Tuning an antibody against a Streptomyces WXG100 protein

The target, a WXG100 family type VII secretion target from an unclassified Streptomyces: MGAFSKFLGTPEERAEHVADRMDDAVDSLKHGDRPAAEATWRDINYDFDADERAGGRSIFARRHGI

The starting antibody Fv: VH: QVQLVQSGAEVKKPGSSVKVSCKASGYTFTSASINWVRQAPGQGLEWMGRIDPSDGWTDYNGKFKGRVTITADKSTSTAYMELSSLRSEDTAVYYCARGIMRDEPIAYWGQGTLVTVSS VL: DIVMTQTPLSLPVTPGEPASISCRSSKSLDDVFLPADIYWYLQKPGQSPQLLIYQISNRASGVPDRFSGSGSGTDFTLKISRVEAEDVGVYYCAQRSFLSATFGGGTKVEIK

Structure prediction before any mutation:
Amino acid sequence: MGAFSKFLGTPEERAEHVADRMDDAVDSLKHGDRPAAEATWRDINYDFDADERAGGRSIFARRHGI
Amino acid sequence: QVQLVQSGAEVKKPGSSVKVSCKASGYTFTSASINWVRQAPGQGLEWMGRIDPSDGWTDYNGKFKGRVTITADKSTSTAYMELSSLRSEDTAVYYCARGIMRDEPIAYWGQGTLVTVSS
Amino acid sequence: DIVMTQTPLSLPVTPGEPASISCRSSKSLDDVFLPADIYWYLQKPGQSPQLLIYQISNRASGVPDRFSGSGSGTDFTLKISRVEAEDVGVYYCAQRSFLSATFGGGTKVEIK
Repeated sequence: MGAFSKFLGTPEERAEHVADRMDDAVDSLKHGDRPAAEATWRDINYDFDADERAGGRSIFARRHGI
Repeated sequence: QVQLVQSGAEVKKPGSSVKVSCKASGYTFTSASINWVRQAPGQGLEWMGRIDPSDGWTDYNGKFKGRVTITADKSTSTAYMELSSLRSEDTAVYYCARGIMRDEPIAYWGQGTLVTVSS
Repeated sequence: DIVMTQTPLSLPVTPGEPASISCRSSKSLDDVFLPADIYWYLQKPGQSPQLLIYQISNRASGVPDRFSGSGSGTDFTLKISRVEAEDVGVYYCAQRSFLSATFGGGTKVEIK
């Protein structure tokens, strides 16, 4: 890990991670686990800033044709 | 070129059902959701539901849940919307629409299908 | 249960002048369970709707740069910097999420 172990990635990589977390929430919904999906959404709002969430929403929307 | 081509206009009696088709071409059918939106005469747009064609997962506007069934046939790249227990208030143009994709910031809409419900 | 309130209902415009359409959501985009964003559509007479703006401020392919979107929280705006005759029709905002979409009531733009 070294001196860069805290580096979370580029803005693009962080936005991709947000979209992946949004996909996790969708997967929970598809398996009938709405509480898990809601928890994941709250975590996204807690763990990421507005710009990262906006980037993640854009990636997520394109993945799902929204 | 991406196209969404819908089935033709229909005239239905109250209490019956209608099934509108939406054939997609020019892209990978399973890579984007298909949405259904209706517009009553002189009125605005109303979202009815969506399907993810890759796995058939659907979600519906609660106003229509129980009367709307959306399906997809991957072998023909065709989505369907069936609305049951038709009433005169269901007279509208019904659209299918594909949203944007990662590599295409363009949305596509079908030409619309007029469904008229009358005695 | 998101409500999108669009104003004005009717917008007569003079060609070459700017126009502005407002859209207000009943919930902030950050408060919606699944990610939500704001889209703008134009429906020209006798046509299917066409996408103008996606995700608040991004122009769809082929949309002229006289169209711009902005906003945050609950308040969003579509601006046309110089209205042209081909811009007539009904403009709709929409709040779209993975689970649902809700359209505004529409704004009819017409040449006065």

The site combines nonpolar target residues (V26, L29, W41, F60), many basic ones (K30, R53, R57, R62, R63) and the chain's end, H64, G65 and I66. Antibody residues are marked heavy or light, and unmarked residues belong to the target. Numbering is sequential along each chain. All structures and outcomes are computed predictions, so experiments might show something different. Each round modifies the running best, initially the starting design.

Problem 1. Heavy S33 grazes H64 and G65, while light F33 lies against L29, R34, A37, E38 and W41, with a backbone hydrogen bond to W41. What does heavy S33N + light F33V do?

Solution. Predicted affinity is about unchanged, and the starting design stays. Heavy N33 forms a backbone hydrogen bond with H64, while light V33 packs only against E38. A gain and a loss may cancel.

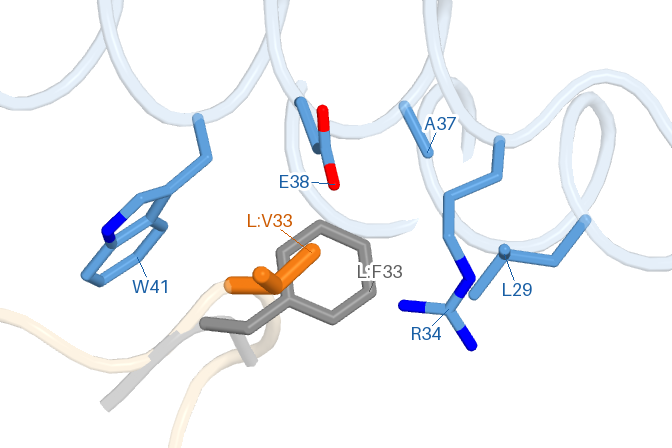
Light F33V beside L29, R34, A37, E38 and W41, with the old side chain gray, the new one orange and target residues blue. These views use one predicted model apiece and draw its polar contacts as dashes; the description keeps to bonds found in a majority of the models.

Problem 2. Heavy S33 grazes H64 and G65, and heavy I100 skims A61, R62, G65 and I66. What follows from heavy S33Y + heavy I100P?

Solution. Predicted affinity rises sharply, giving a new running best. Heavy Y33 bonds backbone to backbone with H64 and rests against H64 and I66, while heavy P100 makes only faint contact. The aromatic ring may cover the target's end and proline may stiffen its loop, but this round cannot separate their contributions.

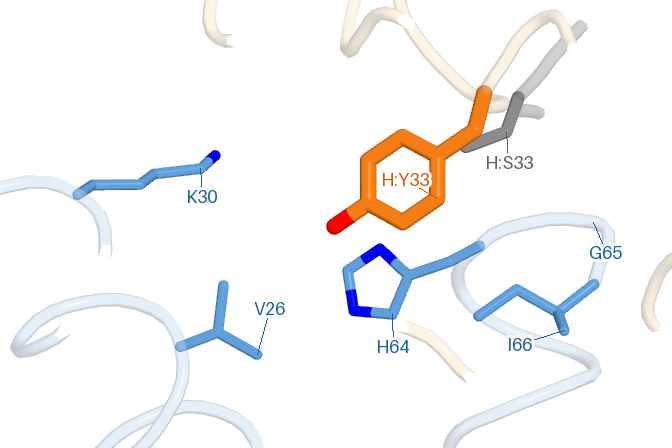
Heavy S33Y with V26, K30, H64, G65 and I66.

Problem 3. Heavy W57 leans on K30. How does heavy W57Y fare?

Solution. Predicted binding is stronger, and the substitution is kept. Tyrosine still meets K30, light Y54 gains packing against R62, and light F98 trades I66 for L29. The smaller ring may let neighboring loops settle more favorably.

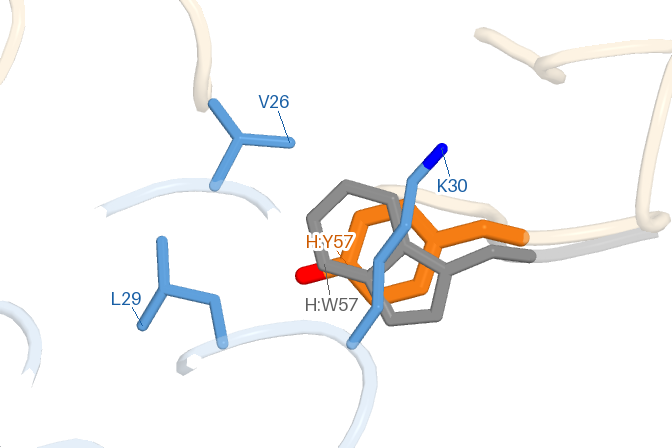
Heavy W57Y near V26, L29 and K30.

Problem 4. Heavy Y33 packs against H64 and shares a backbone hydrogen bond with it. What happens with heavy Y33P?

Solution. Predicted affinity falls steeply, so tyrosine stays. Proline touches H64 and G65, but the bond to H64 disappears, as does that from heavy P100 to R62. Proline's constrained backbone, which lacks an amide hydrogen, probably suits this pairing poorly.

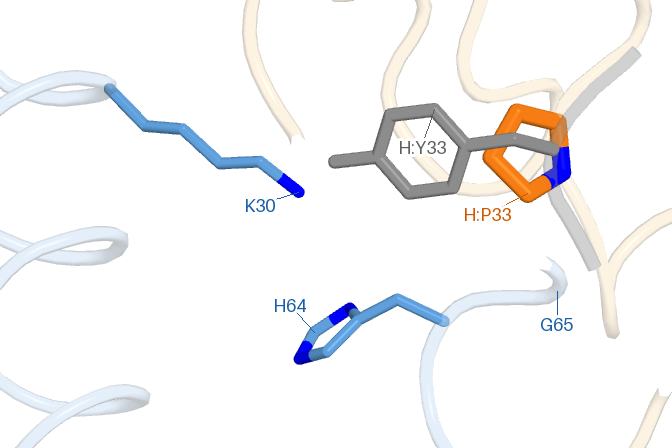
Heavy Y33P with K30, H64 and G65.

Problem 5. Light S97 only brushes I66. What is the effect of light S97R?

Solution. Predicted binding is far weaker, and the running best stands. No reliable bound arrangement emerges, so contacts cannot explain the result. A long cation beside light R96 might bring crowding or repulsion.

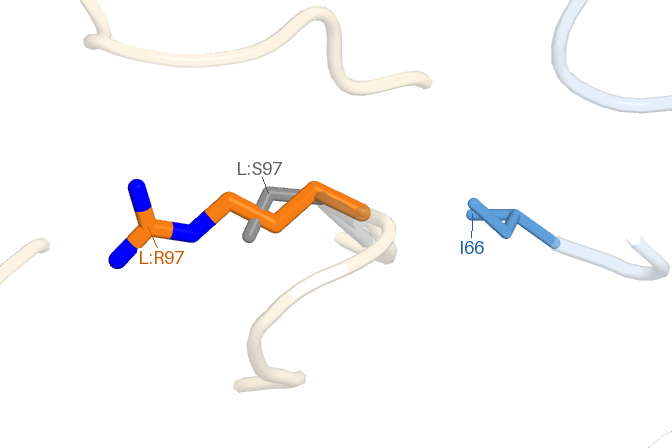
Light S97R and the target's I66.

Problem 6. Light P35 rests on W41 and R57. Light Q55 lies against S58 and hydrogen bonds to S58 and R62. What comes of light P35S + light Q55N?

Solution. Predicted affinity rises, and both substitutions carry forward. Light S35 retains W41, and light N55 touches S58 without glutamine's hydrogen bonds. Light D30 gains a backbone hydrogen bond to N45, light A36 meets F60, and light D37 switches its salt bridge from R57 to R62. The benefit may lie in this resettling of the first light loop, though neither substitution can claim it alone.

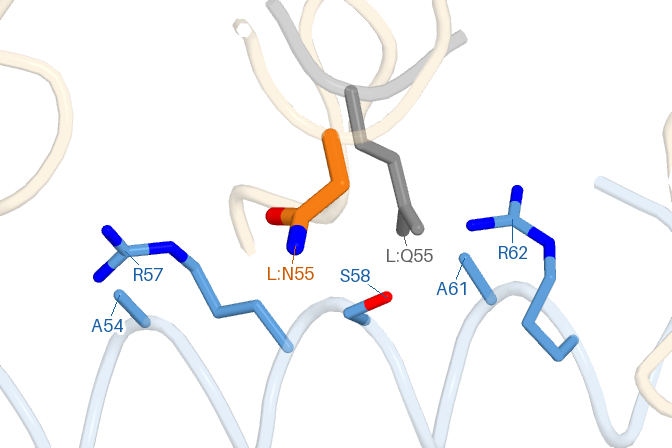
Light Q55N among A54, R57, S58, A61 and R62.

Problem 7. Light F33 spans L29, R34, A37, E38 and W41. How does light F33D compare?

Solution. Predicted binding is much weaker, so phenylalanine remains. Aspartate keeps only W41, and light D30 loses its links to N45, R53 and R57. Since valine was tolerated in round 1, albeit with another substitution, the likely trouble is negative charge on a partly nonpolar patch beside E38.

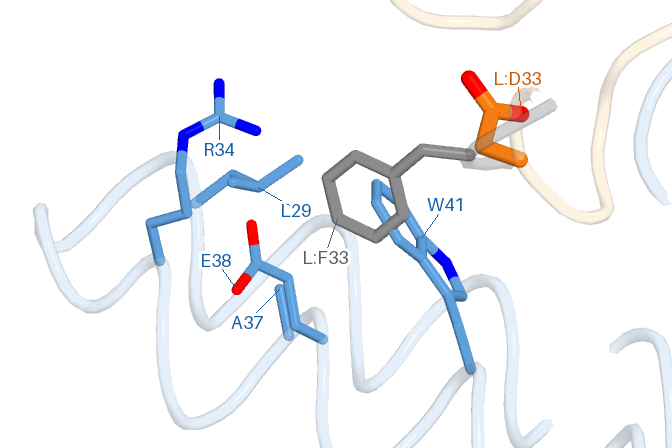
Light F33D with L29, R34, A37, E38 and W41.

Problem 8. Heavy A32 skims H64 and G65, while heavy Y33 bonds to the H64 backbone and covers H64 and I66. What does heavy A32H + heavy Y33T do?

Solution. Predicted affinity falls a long way, and the pair is dropped. Histidine packs against G65 and threonine hydrogen bonds to its backbone, but heavy G99 loses its bond to G65 and heavy P100 its hold on R62. Losing the tyrosine ring, adding bulk next door, or both may unsettle the third heavy loop.

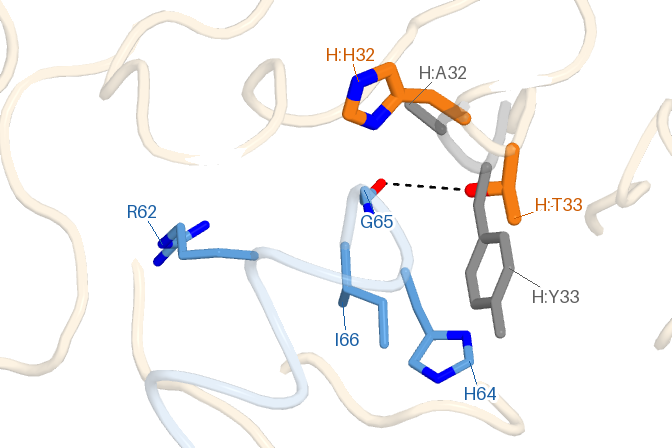
Heavy A32H + heavy Y33T beside R62, H64, G65 and I66.

Problem 9. Light L99 is in marginal contact with L29 and R34. What about light L99Y?

Solution. Predicted binding is weaker, and leucine stays. Tyrosine packs against L29 and hydrogen bonds to R34, so the contacts do not explain the decline. Added contacts need not improve a design.

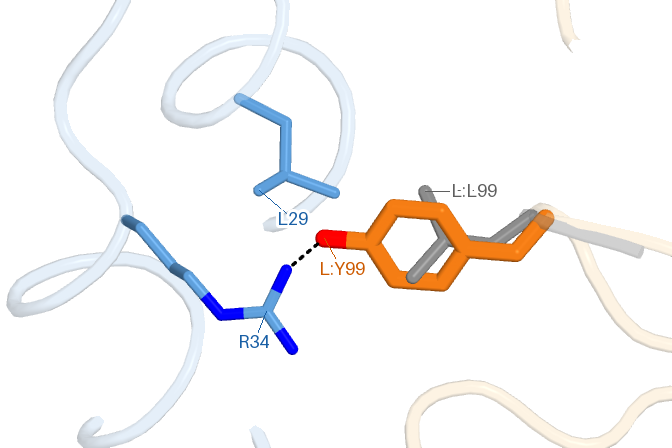
Light L99Y next to L29 and R34.

Problem 10. Heavy S31 grazes R63 and H64, and heavy Y33 engages H64 and I66. How does heavy S31T + heavy Y33D fare?

Solution. There is a large fall in predicted affinity, and neither is kept. Threonine scarcely reaches R63, and aspartate only brushes H64. Heavy M101 loses its packing against G65, and light D30 its bond to N45. The missing ring is a plausible cause, though the pair leaves this open.

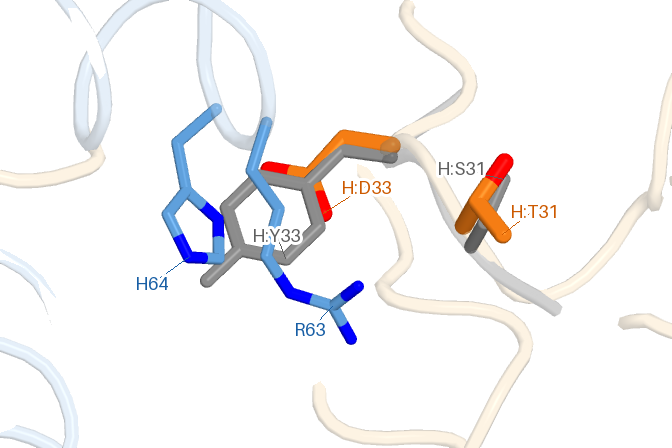
Heavy S31T + heavy Y33D near R63 and H64, with the old binder laid onto the new pose.

Problem 11. Heavy Y33 has its backbone bond to H64 and its packing against H64 and I66. What does heavy Y33D do alone?

Solution. Predicted binding is again far weaker, leaving the running best in place. Aspartate hardly meets H64, and heavy M101 again loses G65. This substitution is enough for a large loss, probably because a short, charged side chain cannot replace the ring's broad packing surface.

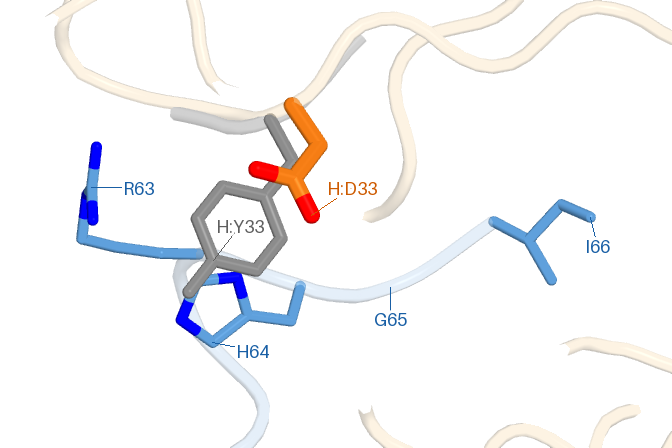
Heavy Y33D with R63, H64, G65 and I66.

Problem 12. Light R96 sits against I66. What follows from light R96Y?

Solution. Predicted affinity falls sharply, and arginine is retained. The modelled complex is too uncertain for its contacts to be read. Arginine's flexible reach, or its charge near the end of the target chain, may be what tyrosine lacks.

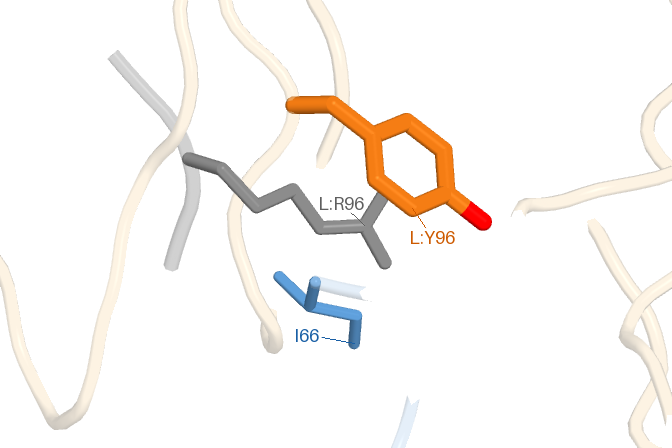
Light R96Y beside I66.

Problem 13. Heavy S31 makes glancing contact with R63 and H64. What happens with heavy S31I?

Solution. Predicted affinity holds roughly level, and the running best is unchanged. Isoleucine touches the same residues just as faintly, suggesting a tolerant position at the interface's edge.

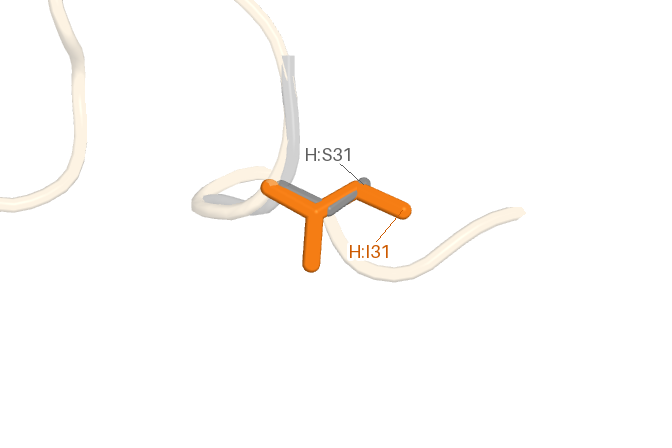
Heavy S31I, with no target residue close enough to draw.

Problem 14. Heavy R102 lies near the similarly charged R63, and light N55 rests on S58. How does heavy R102I + light N55F compare?

Solution. Predicted binding is much weaker, and the pair is set aside. There is no dependable placement on the target from which to read a cause. Phenylalanine might crowd S58, outweighing any relief of repulsion, but either substitution could be responsible.

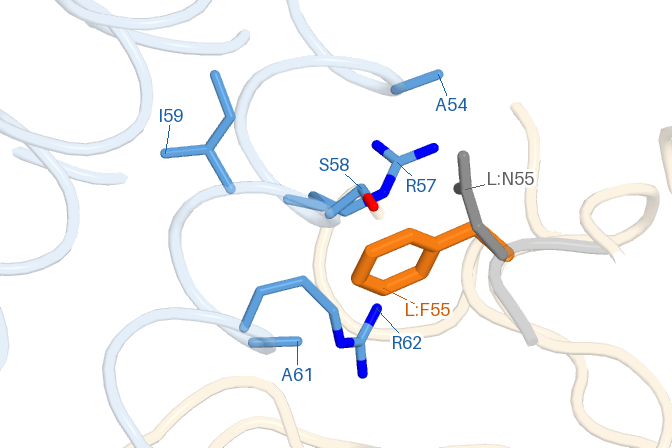
Light N55F, laid onto the earlier design's pose, with A54, R57, S58, I59, A61 and R62.

Problem 15. Heavy S31 skims R63 and H64, and light S35 touches W41. What does heavy S31L + light S35T do?

Solution. Predicted affinity falls, so both serines stay. Leucine remains peripheral, while threonine packs against R57 instead of W41. Light D30 loses its bond to N45, and light A36 its packing against F60. Given round 13, threonine's branch disturbing the light loop is the likelier explanation, though it is not tested alone.

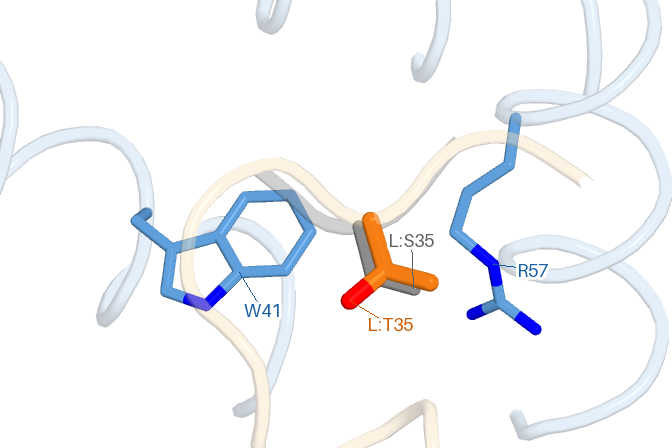
Light S35T with W41 and R57.

Problem 16. Light Y54, a framework residue, lies along R62, and light F98 covers V26, L29 and F60. What comes of light Y54K + light F98Y?

Solution. The variant has far weaker predicted binding and is discarded. Light Y98 keeps the same partners, but light K54 puts positive charge near R62. Heavy P100 loses its hold on R62, and heavy M101 on G65. Repulsion is a reasonable inference, although burying the new hydroxyl could also carry a cost.

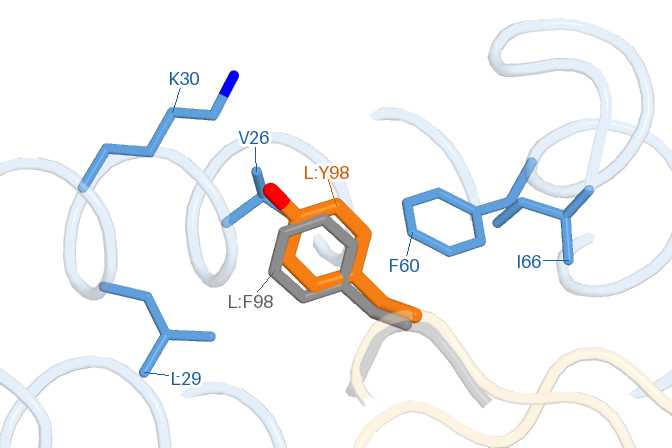
Light F98Y among V26, L29, K30, F60 and I66.

Problem 17. Heavy R98 brushes G65. Light Y39 packs against I66 and hydrogen bonds to R62 and the I66 backbone. What is the effect of heavy R98Y + light Y39M?

Solution. Predicted affinity falls greatly, and neither substitution is adopted. Neither new residue contacts the target consistently. Some packing appears elsewhere, but the backbone bonds from heavy Y33 to H64 and heavy G99 to G65 vanish. Methionine cannot replace tyrosine's hydroxyl, and heavy R98 may support its loop, so both could contribute.

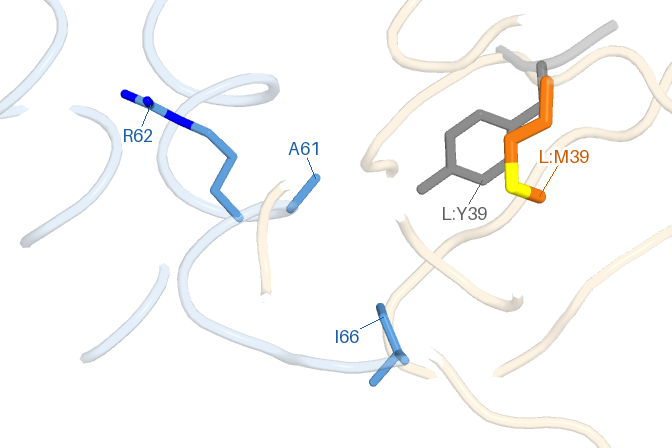
Light Y39M near A61, R62 and I66.

The overall best comes from round 6 and carries heavy S33Y + heavy W57Y + heavy I100P + light P35S + light Q55N. Its interface is modelled with confidence, and its predicted binding is far stronger than the starting design's.

Its sequence: VH: QVQLVQSGAEVKKPGSSVKVSCKASGYTFTSAYINWVRQAPGQGLEWMGRIDPSDGYTDYNGKFKGRVTITADKSTSTAYMELSSLRSEDTAVYYCARGPMRDEPIAYWGQGTLVTVSS VL: DIVMTQTPLSLPVTPGEPASISCRSSKSLDDVFLSADIYWYLQKPGQSPQLLIYNISNRASGVPDRFSGSGSGTDFTLKISRVEAEDVGVYYCAQRSFLSATFGGGTKVEIK

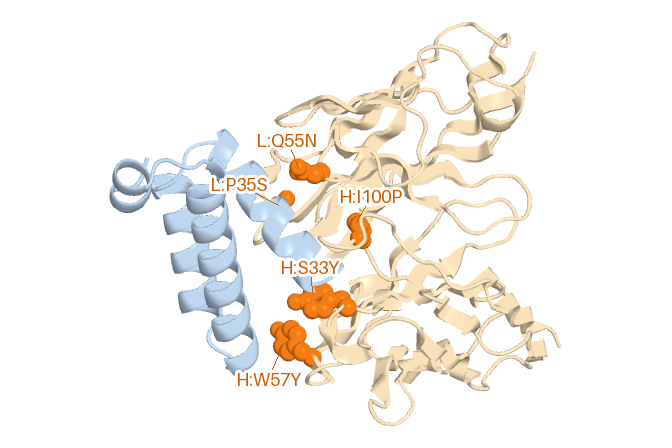
The whole final complex, with the target pale blue, the binder pale orange and side chains that differ from the start as orange spheres.

The predictions favor a binder that encloses the target's end. Tyrosine at heavy 33 covers H64 and I66, heavy G99 pairs with the G65 backbone, and light Y39 and light R96 hold I66. Next to these, R62 is met by heavy P100, the ring of light Y54 and the charge of light D37.

They also favor acids facing the other basic residues: heavy D52 and heavy D55 at K30, with tyrosine preferred over tryptophan at heavy 57, and light D30 at R53 and R57. Nonpolar side chains suit light 33, over L29 and W41, and light 98, over V26, L29 and F60. Small polar residues at light 35 and light 55 do well together.

The predictions argue against aspartate at position 33 of either chain, proline at heavy 33, arginine at light 97, and tyrosine at light 96 or light 99. Paired substitutions suggest, less firmly, avoiding positive charge at light 54, extra bulk at light 35 or light 55, and loss of the hydroxyl at light 39.